# Minibinder changes against a Tox-MPTase3 domain-containing protein

The target was a Tox-MPTase3 domain-containing protein from an Elusimicrobiota bacterium, possibly a single domain of it. Its binding site centred on strands rich in aromatic residues, bordered by loops and helices. All structures and outcomes here are a structural model's predictions, plausible but never checked by experiment.

Target sequence: MDGKKIPESCTCYHVRKRLETVNKYLAGYNQHQPLTQTDPTATTIAMTSCLWGINRPWTYNYPGFYTLDPDIQAGITIHENEHRQQCINMGQKRYMELQKEKEYVLEVPAYTKERDFLEGKLTEKCK

Starting minibinder, 68 residues: EELKDIPYIDSESLSDLREAIREYIKKGGSKREFLNYLKKSTSSIKSEEAHPVINAVLKLFEFVERNR

This is the structural model for those sequences.
């Protein structure tokens, strides 16, 4: 008998806020700006790296990841899965070189997939 | 000592990391060289954000080392 819906505006608010952040970060990366310049207050929610020898990805999810709305968690997971595929496709050496020297090459595709997912969520749930 | 006591490494990743560390140790890799890899892997993020990641993976390394 929860006749009142879970506040769709709260869920939509969180999705809109994350989408604003993703678009801001994409704009910075498309200008080849490091994230620290685009948003000096940014904190890391998850990270993915690439193991040498076997080119296997691994992901660490920071504690804050687990406090997020499930739709936001899903978008970040999609973002990290792009990094995992990047590791598999290009191998550890190339992945690590790009991560150090041209992070935008890795981040633009990952944020693009996250953005597309979030835009779909807005369309699906926030009309 | 349980693998589930190693915080926040994605569960799918945990199996792959354990296997990779085991192979690394069998080939004679040193803990110091492994630590250098971890530092390189986290060099793009703030030091205070890197520490918990490095510590988590080092705990996994020590677990594999004890159980080889």
């Amino acid at each position: 008998m929860d006749g009142k819906k879970i506040p769709e505006s709260c869920t939509c608010y969180h999705v809109r806020k994350r989408l604003e952040t993703v678009n801001k970060y994409l704009a910075g990366y498309n200008q080849h700006q490091p994230l620290t310049q685009t948003d000096p207050t940014a904190t890391t929610i998850a990270m993915t790296s690439c193991l040498w020898g076997i080119n296997r990805p691994w992901t660490y999810n920071y504690p804050g990841f687990y406090t997020l709305d499930p739709d936001i968690q899903a978008g970040i997971t999609i973002h990290e899965n792009e990094h995992r595929q990047q590791c598999i496709n290009m191998g550890q050496k190339r992945y690590m070189e790009l991560q150090k020297e041209k992070e935008y090459v890795l981040e633009v595709p990952a944020y693009t997939k996250e953005r597309d997912f979030l835009e779909g969520k807005l369309t699906e749930k926030c009309k | 000592e349980e693998l589930k006591d190693i915080p926040y490494i994605d569960s799918e990743s945990l199996s792959d990391l354990r296997e990779a560390i085991r192979e690394y140790i069998k080939k004679g890799g040193s803990k110091r060289e492994f630590l250098n890899y971890l530092k390189k892997s986290t060099s793009s993020i703030k030091s205070e954000e890197a520490h918990p990641v490095i510590n988590a993976v080092l705990k996994l390394f020590e677990f594999v080392e004890r159980n080889r």

At the start, binder Y8 and D10 made backbone hydrogen bonds with target N61 and T59, respectively. Binder helices 2, 3 and 4 covered target M47, L51, W52, W58, Y60 and Y62, while binder E12 and D16 formed salt bridges with target R84 and R56.

## P7M, D10S and A56I

Binder P7 in helix 1 grazed target Y60, and A56 in helix 4 rested on the same ring. Binder D10, in a loop, lay against target T59 and shared a backbone hydrogen bond with it. With P7M, D10S and A56I, predicted binding was looser, and the starting design stayed.

Binder S10 and I56 kept the old contacts, and M7 gained a backbone hydrogen bond to target Y66. Helix 2, however, lost contacts with target L51, R56 and R84, despite a new salt bridge to R56. The bulkier I56 may have shifted the binder, though no change was isolated.

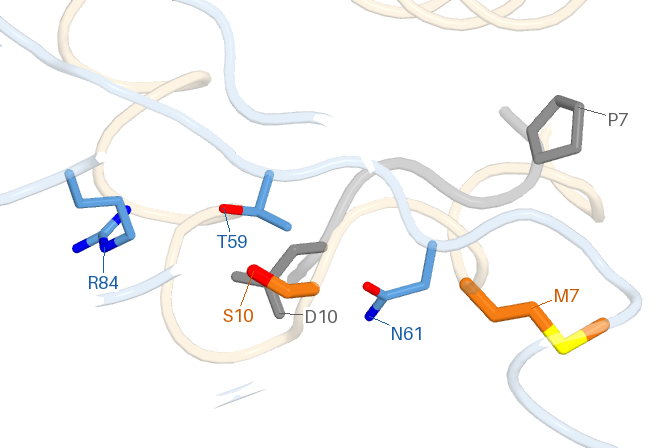
Binder D10S and P7M near target T59, N61 and R84, with old side chains gray, new ones orange and target residues blue. Throughout, dashed lines are the polar contacts of just the one model drawn; some don't hold up in repeat predictions, and the text doesn't count them.

## I9L and K46V

Both changes fell in binder loops, where I9 brushed target T59 and Y60, and K46 brushed target P40 and A42. Placed in the best design so far, I9L and K46V shifted modelled binding very unfavorably and were dropped.

The candidate could not be placed reliably on the target, leaving no contacts to explain the loss or assign it to either change.

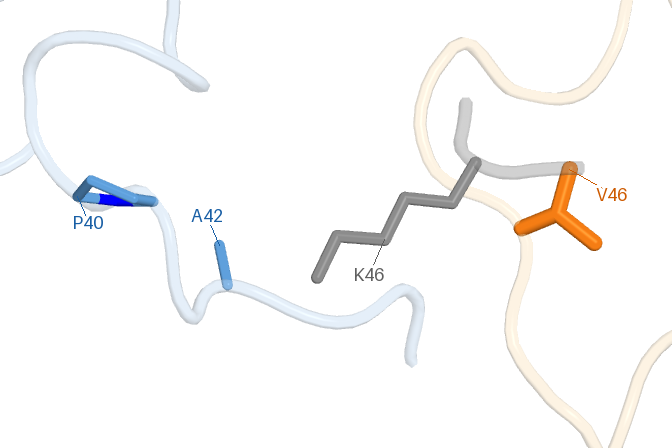
Binder K46V beside target P40 and A42.

## D16E, S44W and V53P

Binder D16 in helix 2 paired with target R56, loop residue S44 just reached target Q99, and V53 in helix 4 sat among target M47, W58, Y60 and Y62. Once D16E, S44W and V53P were made, the binder was expected to grip more tightly, and this candidate became the best design so far.

Binder E16 kept the salt bridge and P53 kept the valine's neighbours, while W44 spread over target M47, M96 and Q99. Burying methionine surface under a large ring plausibly helped, but the gain belonged to the changes together.

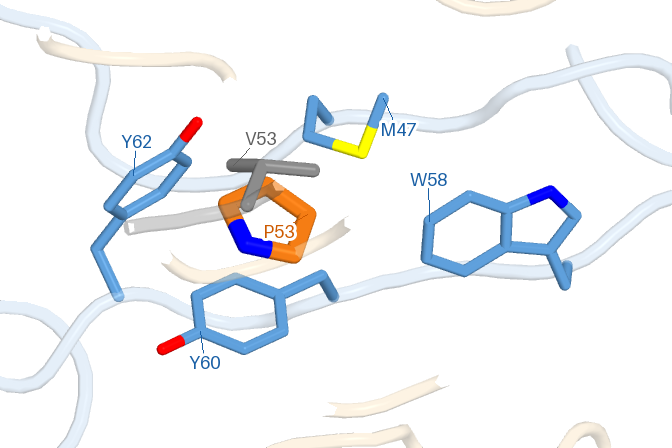
Binder V53P among target M47, W58, Y60 and Y62.

## T42S and P52W

Binder T42 in helix 3 lightly touched target M47, S49 and W58, and P52 in helix 4 leaned on target Y60. T42S with P52W severely compromised predicted affinity, and neither was kept.

Binder S42 stayed in light contact, and the new tryptophan reached target Y60, Y62 and P63. Elsewhere, helices 2 and 3 lost packing on the target loop at G53 and I54. The large ring may have gained local contact by tilting the binder off that loop.

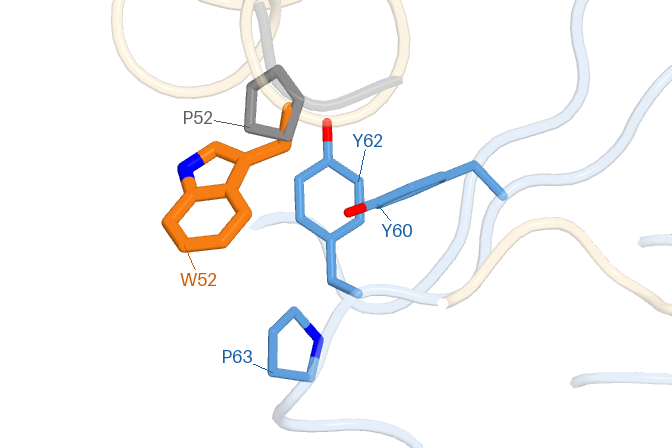
Binder P52W with target Y60, Y62 and P63.

## A56L

Binder A56 in helix 4 set its methyl group against target Y60. The A56L candidate was predicted to bind far more loosely than the best design so far and was discarded.

No dependable binding arrangement emerged. Since this change stood alone, the position probably had little room beside the tyrosine, which would also fit the earlier setback involving A56I.

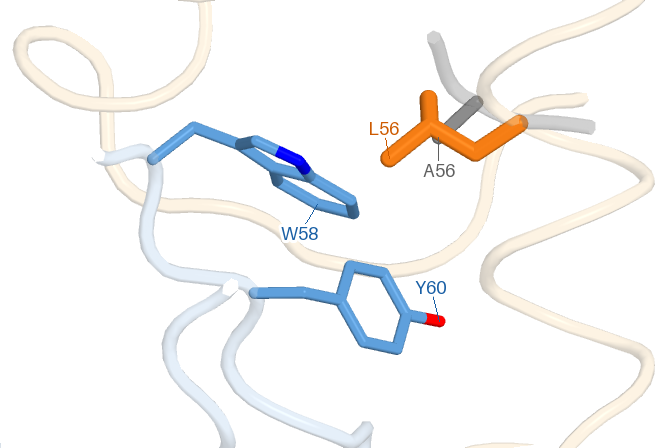
Binder A56L near target W58 and Y60.

## L38I and P53F

Binder L38 in helix 3 lay on target L51 and W58, and P53 nestled among target M47, W58, Y60 and Y62. Introducing L38I and P53F moved computed binding sharply for the worse, so both were left behind.

The model found no convincing fit. Phenylalanine was probably too large for the enclosed space, although isoleucine's branching near the backbone could also have disturbed helix 3.

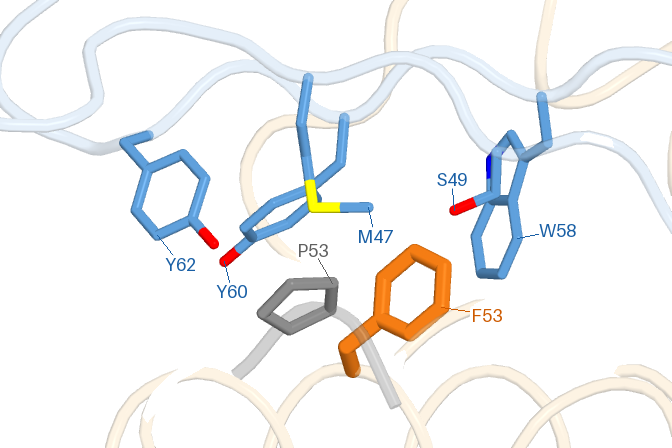
Binder P53F with target M47, S49, W58, Y60 and Y62.

## E65K

Binder E65, late in helix 4, had no lasting contact with the target. With E65K made, the expected grip was about as tight as before, and the change was not adopted.

The lysine also stayed clear of the target, which probably explained why reversing the charge mattered little. Binder Y24 lost its packing on target I54 at no evident cost.

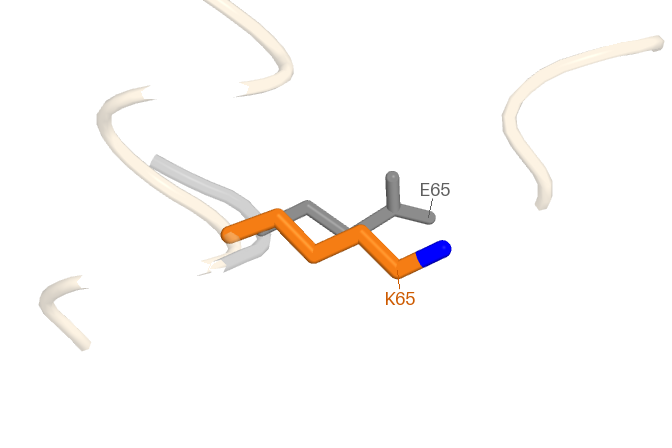
Binder E65K, with no target residue near enough to draw.

## Y37M

In the best design so far, binder Y37 in helix 3 rested on target W52 and G53. Y37M boosted predicted affinity and was carried forward.

The methionine contacted target W52 and I54. A flexible, nonpolar side chain probably followed this hydrophobic loop better than a rigid ring did. Here the improvement could be traced to a single change.

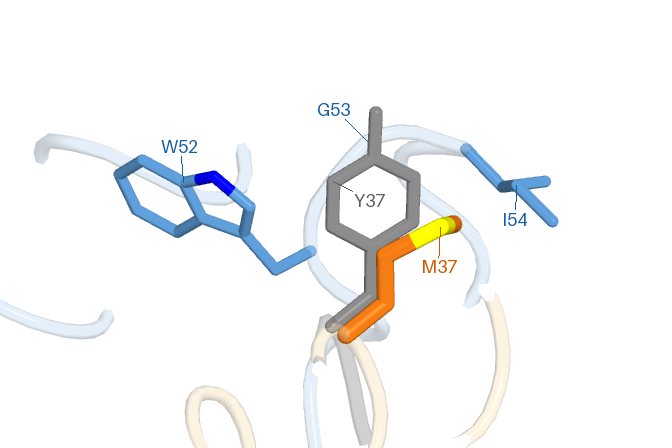
Binder Y37M beside target W52, G53 and I54.

## F34Y and S41G

In binder helix 3, F34 touched target L51 and I54. Binder S41 lay against target L51 and hydrogen-bonded to target S49 and the backbone of W52. The F34Y and S41G candidate came out looser in the model and was set aside.

Binder G41 kept only the backbone bond to target S49, and Y34 no longer reached target I54. New contacts with target L51 and R56 elsewhere did not compensate. Glycine both removed a hydrogen-bonding side chain and tends to destabilize helices, making it a plausible cause, though the tyrosine may have contributed.

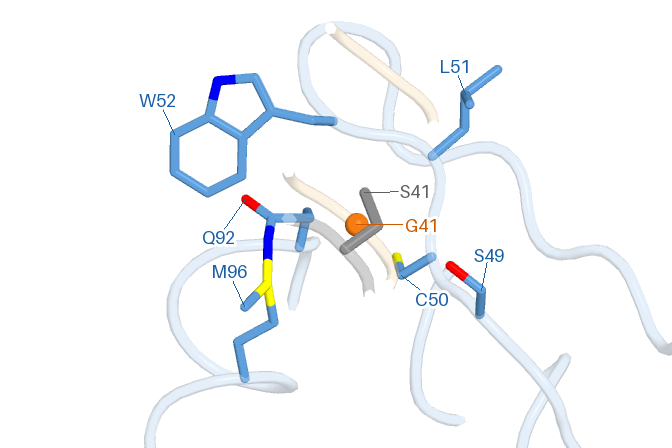
Binder S41G with target S49, C50, L51, W52, Q92 and M96.

## L17W and L38T

Binder L17 in helix 2 and L38 in helix 3 both pressed on target W58. Added to the best design so far, L17W and L38T shifted predicted binding very unfavorably and were rejected.

The binder's position became uncertain. Tryptophan may have crowded target W58, or the smaller, polar threonine may have weakened the hydrophobic packing around it.

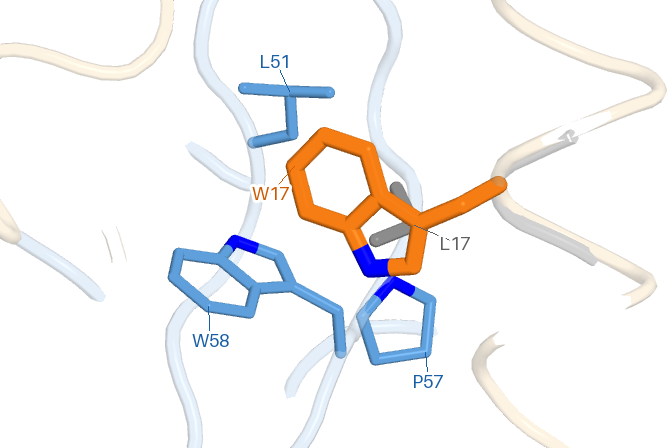
Binder L17W, laid onto the earlier design's pose, near target L51, P57 and W58.

## A20K, K40H and E49K

Binder A20 in helix 2 skimmed target I54 and R56, and K40 in helix 3 lay along target W52. Binder E49 in helix 4 hydrogen-bonded to target T44 and, through its backbone, to Y62. Once A20K, K40H and E49K were made, the binder was expected to grip far more loosely, and none was retained.

There was no trustworthy complex to inspect. Binder K20 might have repelled target R56, and K49 could not accept a side-chain hydrogen bond as glutamate does, but the individual effects remained unresolved.

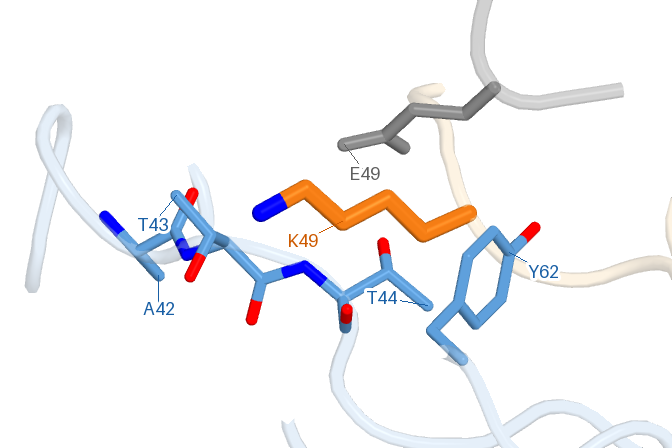
Binder E49K, overlaid on the earlier design's pose, near target A42, T43, T44 and Y62.

## E1Q and I9L

Binder E1, at the chain's start, made no regular target contact, and loop residue I9 only brushed target T59 and Y60. E1Q with I9L raised computed affinity, and both joined the best design so far.

Binder Q1 stayed off the interface, while L9 settled against target W58 and Y60 and binder L38 lost its contact with W58. Leucine's shape probably suited these rings better. The earlier loss with I9L may therefore have reflected K46V or the different surrounding sequence.

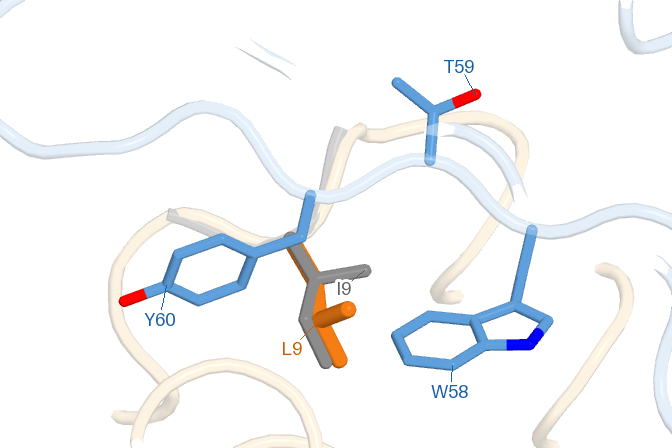
Binder I9L with target W58, T59 and Y60.

## E16R and A20Y

In helix 2, binder E16 now formed a salt bridge with target R84 and a backbone hydrogen bond with target R56, which binder A20 also touched. The E16R and A20Y candidate was predicted to be a looser binder and was not kept.

Binder Y20 reached target L51, I54 and R56, but R16 gave up the salt bridge and put positive charge near target R56. Binder S13 also lost its hydrogen bond to target R84. The charge mismatch likely outweighed any benefit from added packing.

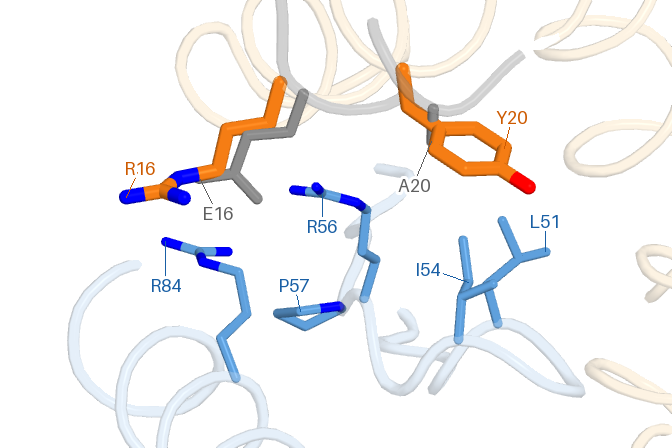
Binder A20Y and E16R with target L51, I54, R56, P57 and R84.

## P7E, L14I and I45L

Binder P7 in helix 1 grazed target Y60, L14 in helix 2 had no consistent target partner, and loop residue I45 just reached target M47 and Y62. Placed in the best design so far, P7E, L14I and I45L shifted modelled binding favorably and were all carried forward.

Binder E7 made a backbone hydrogen bond to target Y66, L45 rested on target M47, and I14 remained outside the interface. Binder L38, S43 and W44 gained contacts with target W58, K100 and M96, respectively, while some packing on target W52 and I54 was lost. Better seating of the binder loop around position 45 was a plausible contributor, though it was not tested alone.

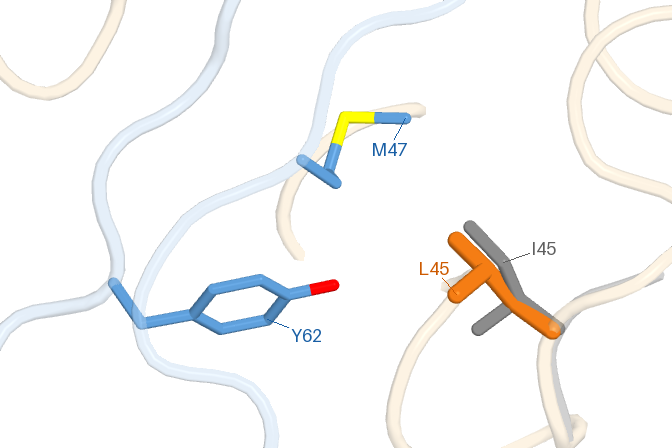
Binder I45L beside target M47 and Y62.

## E12Q

Binder E12 in helix 2 lay against target R84 and formed a salt bridge with it. After E12Q, the predicted grip was about the same, and the glutamate stayed.

Glutamine kept the packing without the charge pair. That bridge seemed dispensable, perhaps because binder E16 also paired with target R84.

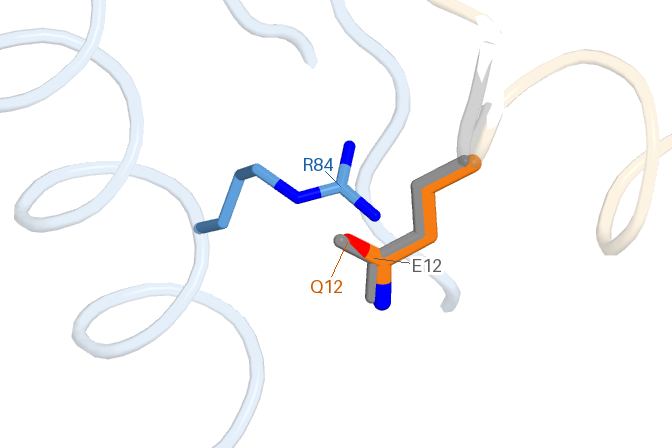
Binder E12Q next to target R84.

## L3M, R18K and P53A

Binder L3 in helix 1 and R18 in helix 2 had no persistent target contacts, whereas P53 touched target M47, W58, Y60 and Y62. L3M, R18K and P53A together left predicted affinity roughly intact and were not adopted.

Binder M3 and K18 stayed away from the target, and A53 retained contact with target W58 and Y60. Position 53 therefore seemed to need a compact side chain more than proline specifically.

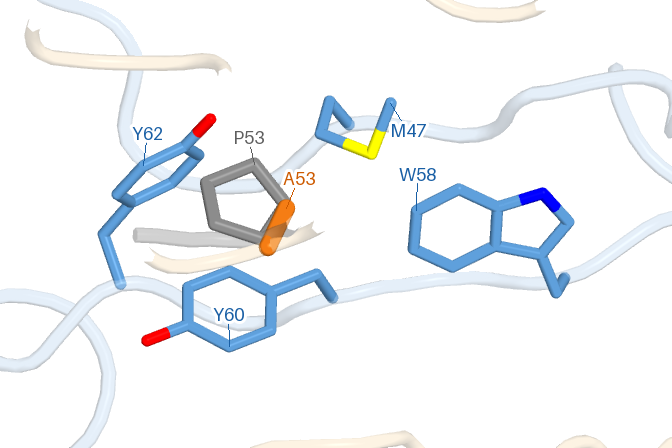
Binder P53A among target M47, W58, Y60 and Y62.

## D5G

Binder D5 in helix 1 made only glancing contact with target Y60. The D5G candidate was computed to bind on par with the best design so far, which remained in place.

Glycine's contact was equally faint, suggesting that the aspartate side chain had contributed little.

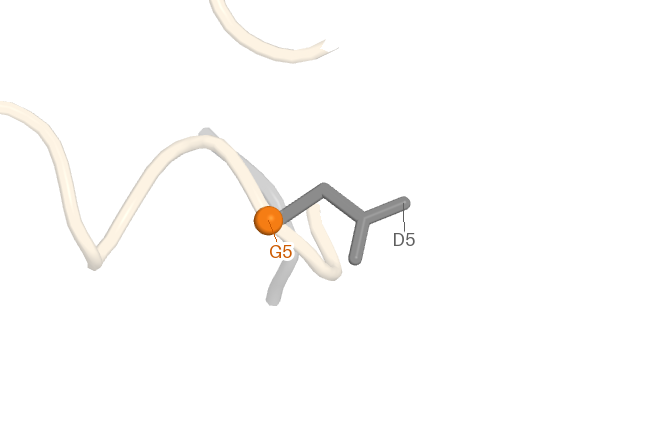
Binder D5G, with no target residue close enough to show.

## I25L

Binder I25 in helix 2 did not steadily engage the target. Placed in the best design so far, I25L left predicted binding about where it was and was not taken up.

Leucine likewise found no target partner, so this conservative swap probably had little influence on the interface.

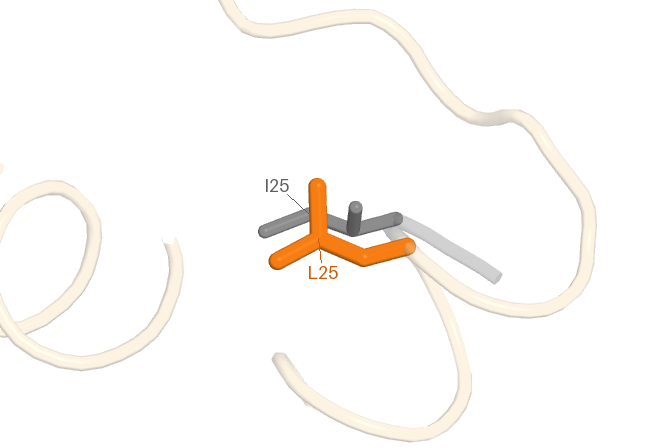
Binder I25L, with no target residue within drawing range.

## The final design and what the target wants

The best design overall carried E1Q, P7E, I9L, L14I, D16E, Y37M, S44W, I45L and V53P. It was predicted to bind far better than the start, and its interface was modelled with confidence.

Final sequence: QELKDIEYLDSESISELREAIREYIKKGGSKREFLNMLKKSTSWLKSEEAHPPINAVLKLFEFVERNR

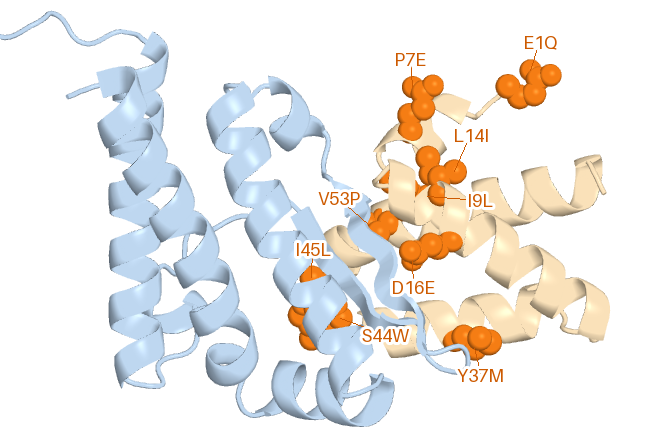
The final complex, with the target pale blue, the binder pale orange and side chains that differ from the start as orange spheres.

The predictions favored close-fitting nonpolar side chains around target W58 and Y60, supplied by binder Y8, L9, L17, L38, P52, P53, A56 and V57. Beside them, binder Y8 and D10 kept their backbone hydrogen bonds to the target strand. Methionine at binder position 37 suited the target loop from W52 to I54. A large aromatic at binder position 44 and leucine at 45 covered target M47, although each arrived alongside other changes.

Among polar contacts, the predictions favored an acidic face on binder helix 2, where E16, E19 and E23 paired with target R56 or R84, while E12 could become neutral. They also favored designs retaining the hydrogen bonds of binder S41 and E49.

The clearest thing to avoid was added bulk at binder position 56. Combined changes also argued, less directly, against large rings at binder positions 17, 52 and 53, branching near the backbone at 38, glycine at 41, and positive charge at 16, 20 or 49. Single changes at the peripheral binder positions 5, 25 and 65 made little predicted difference.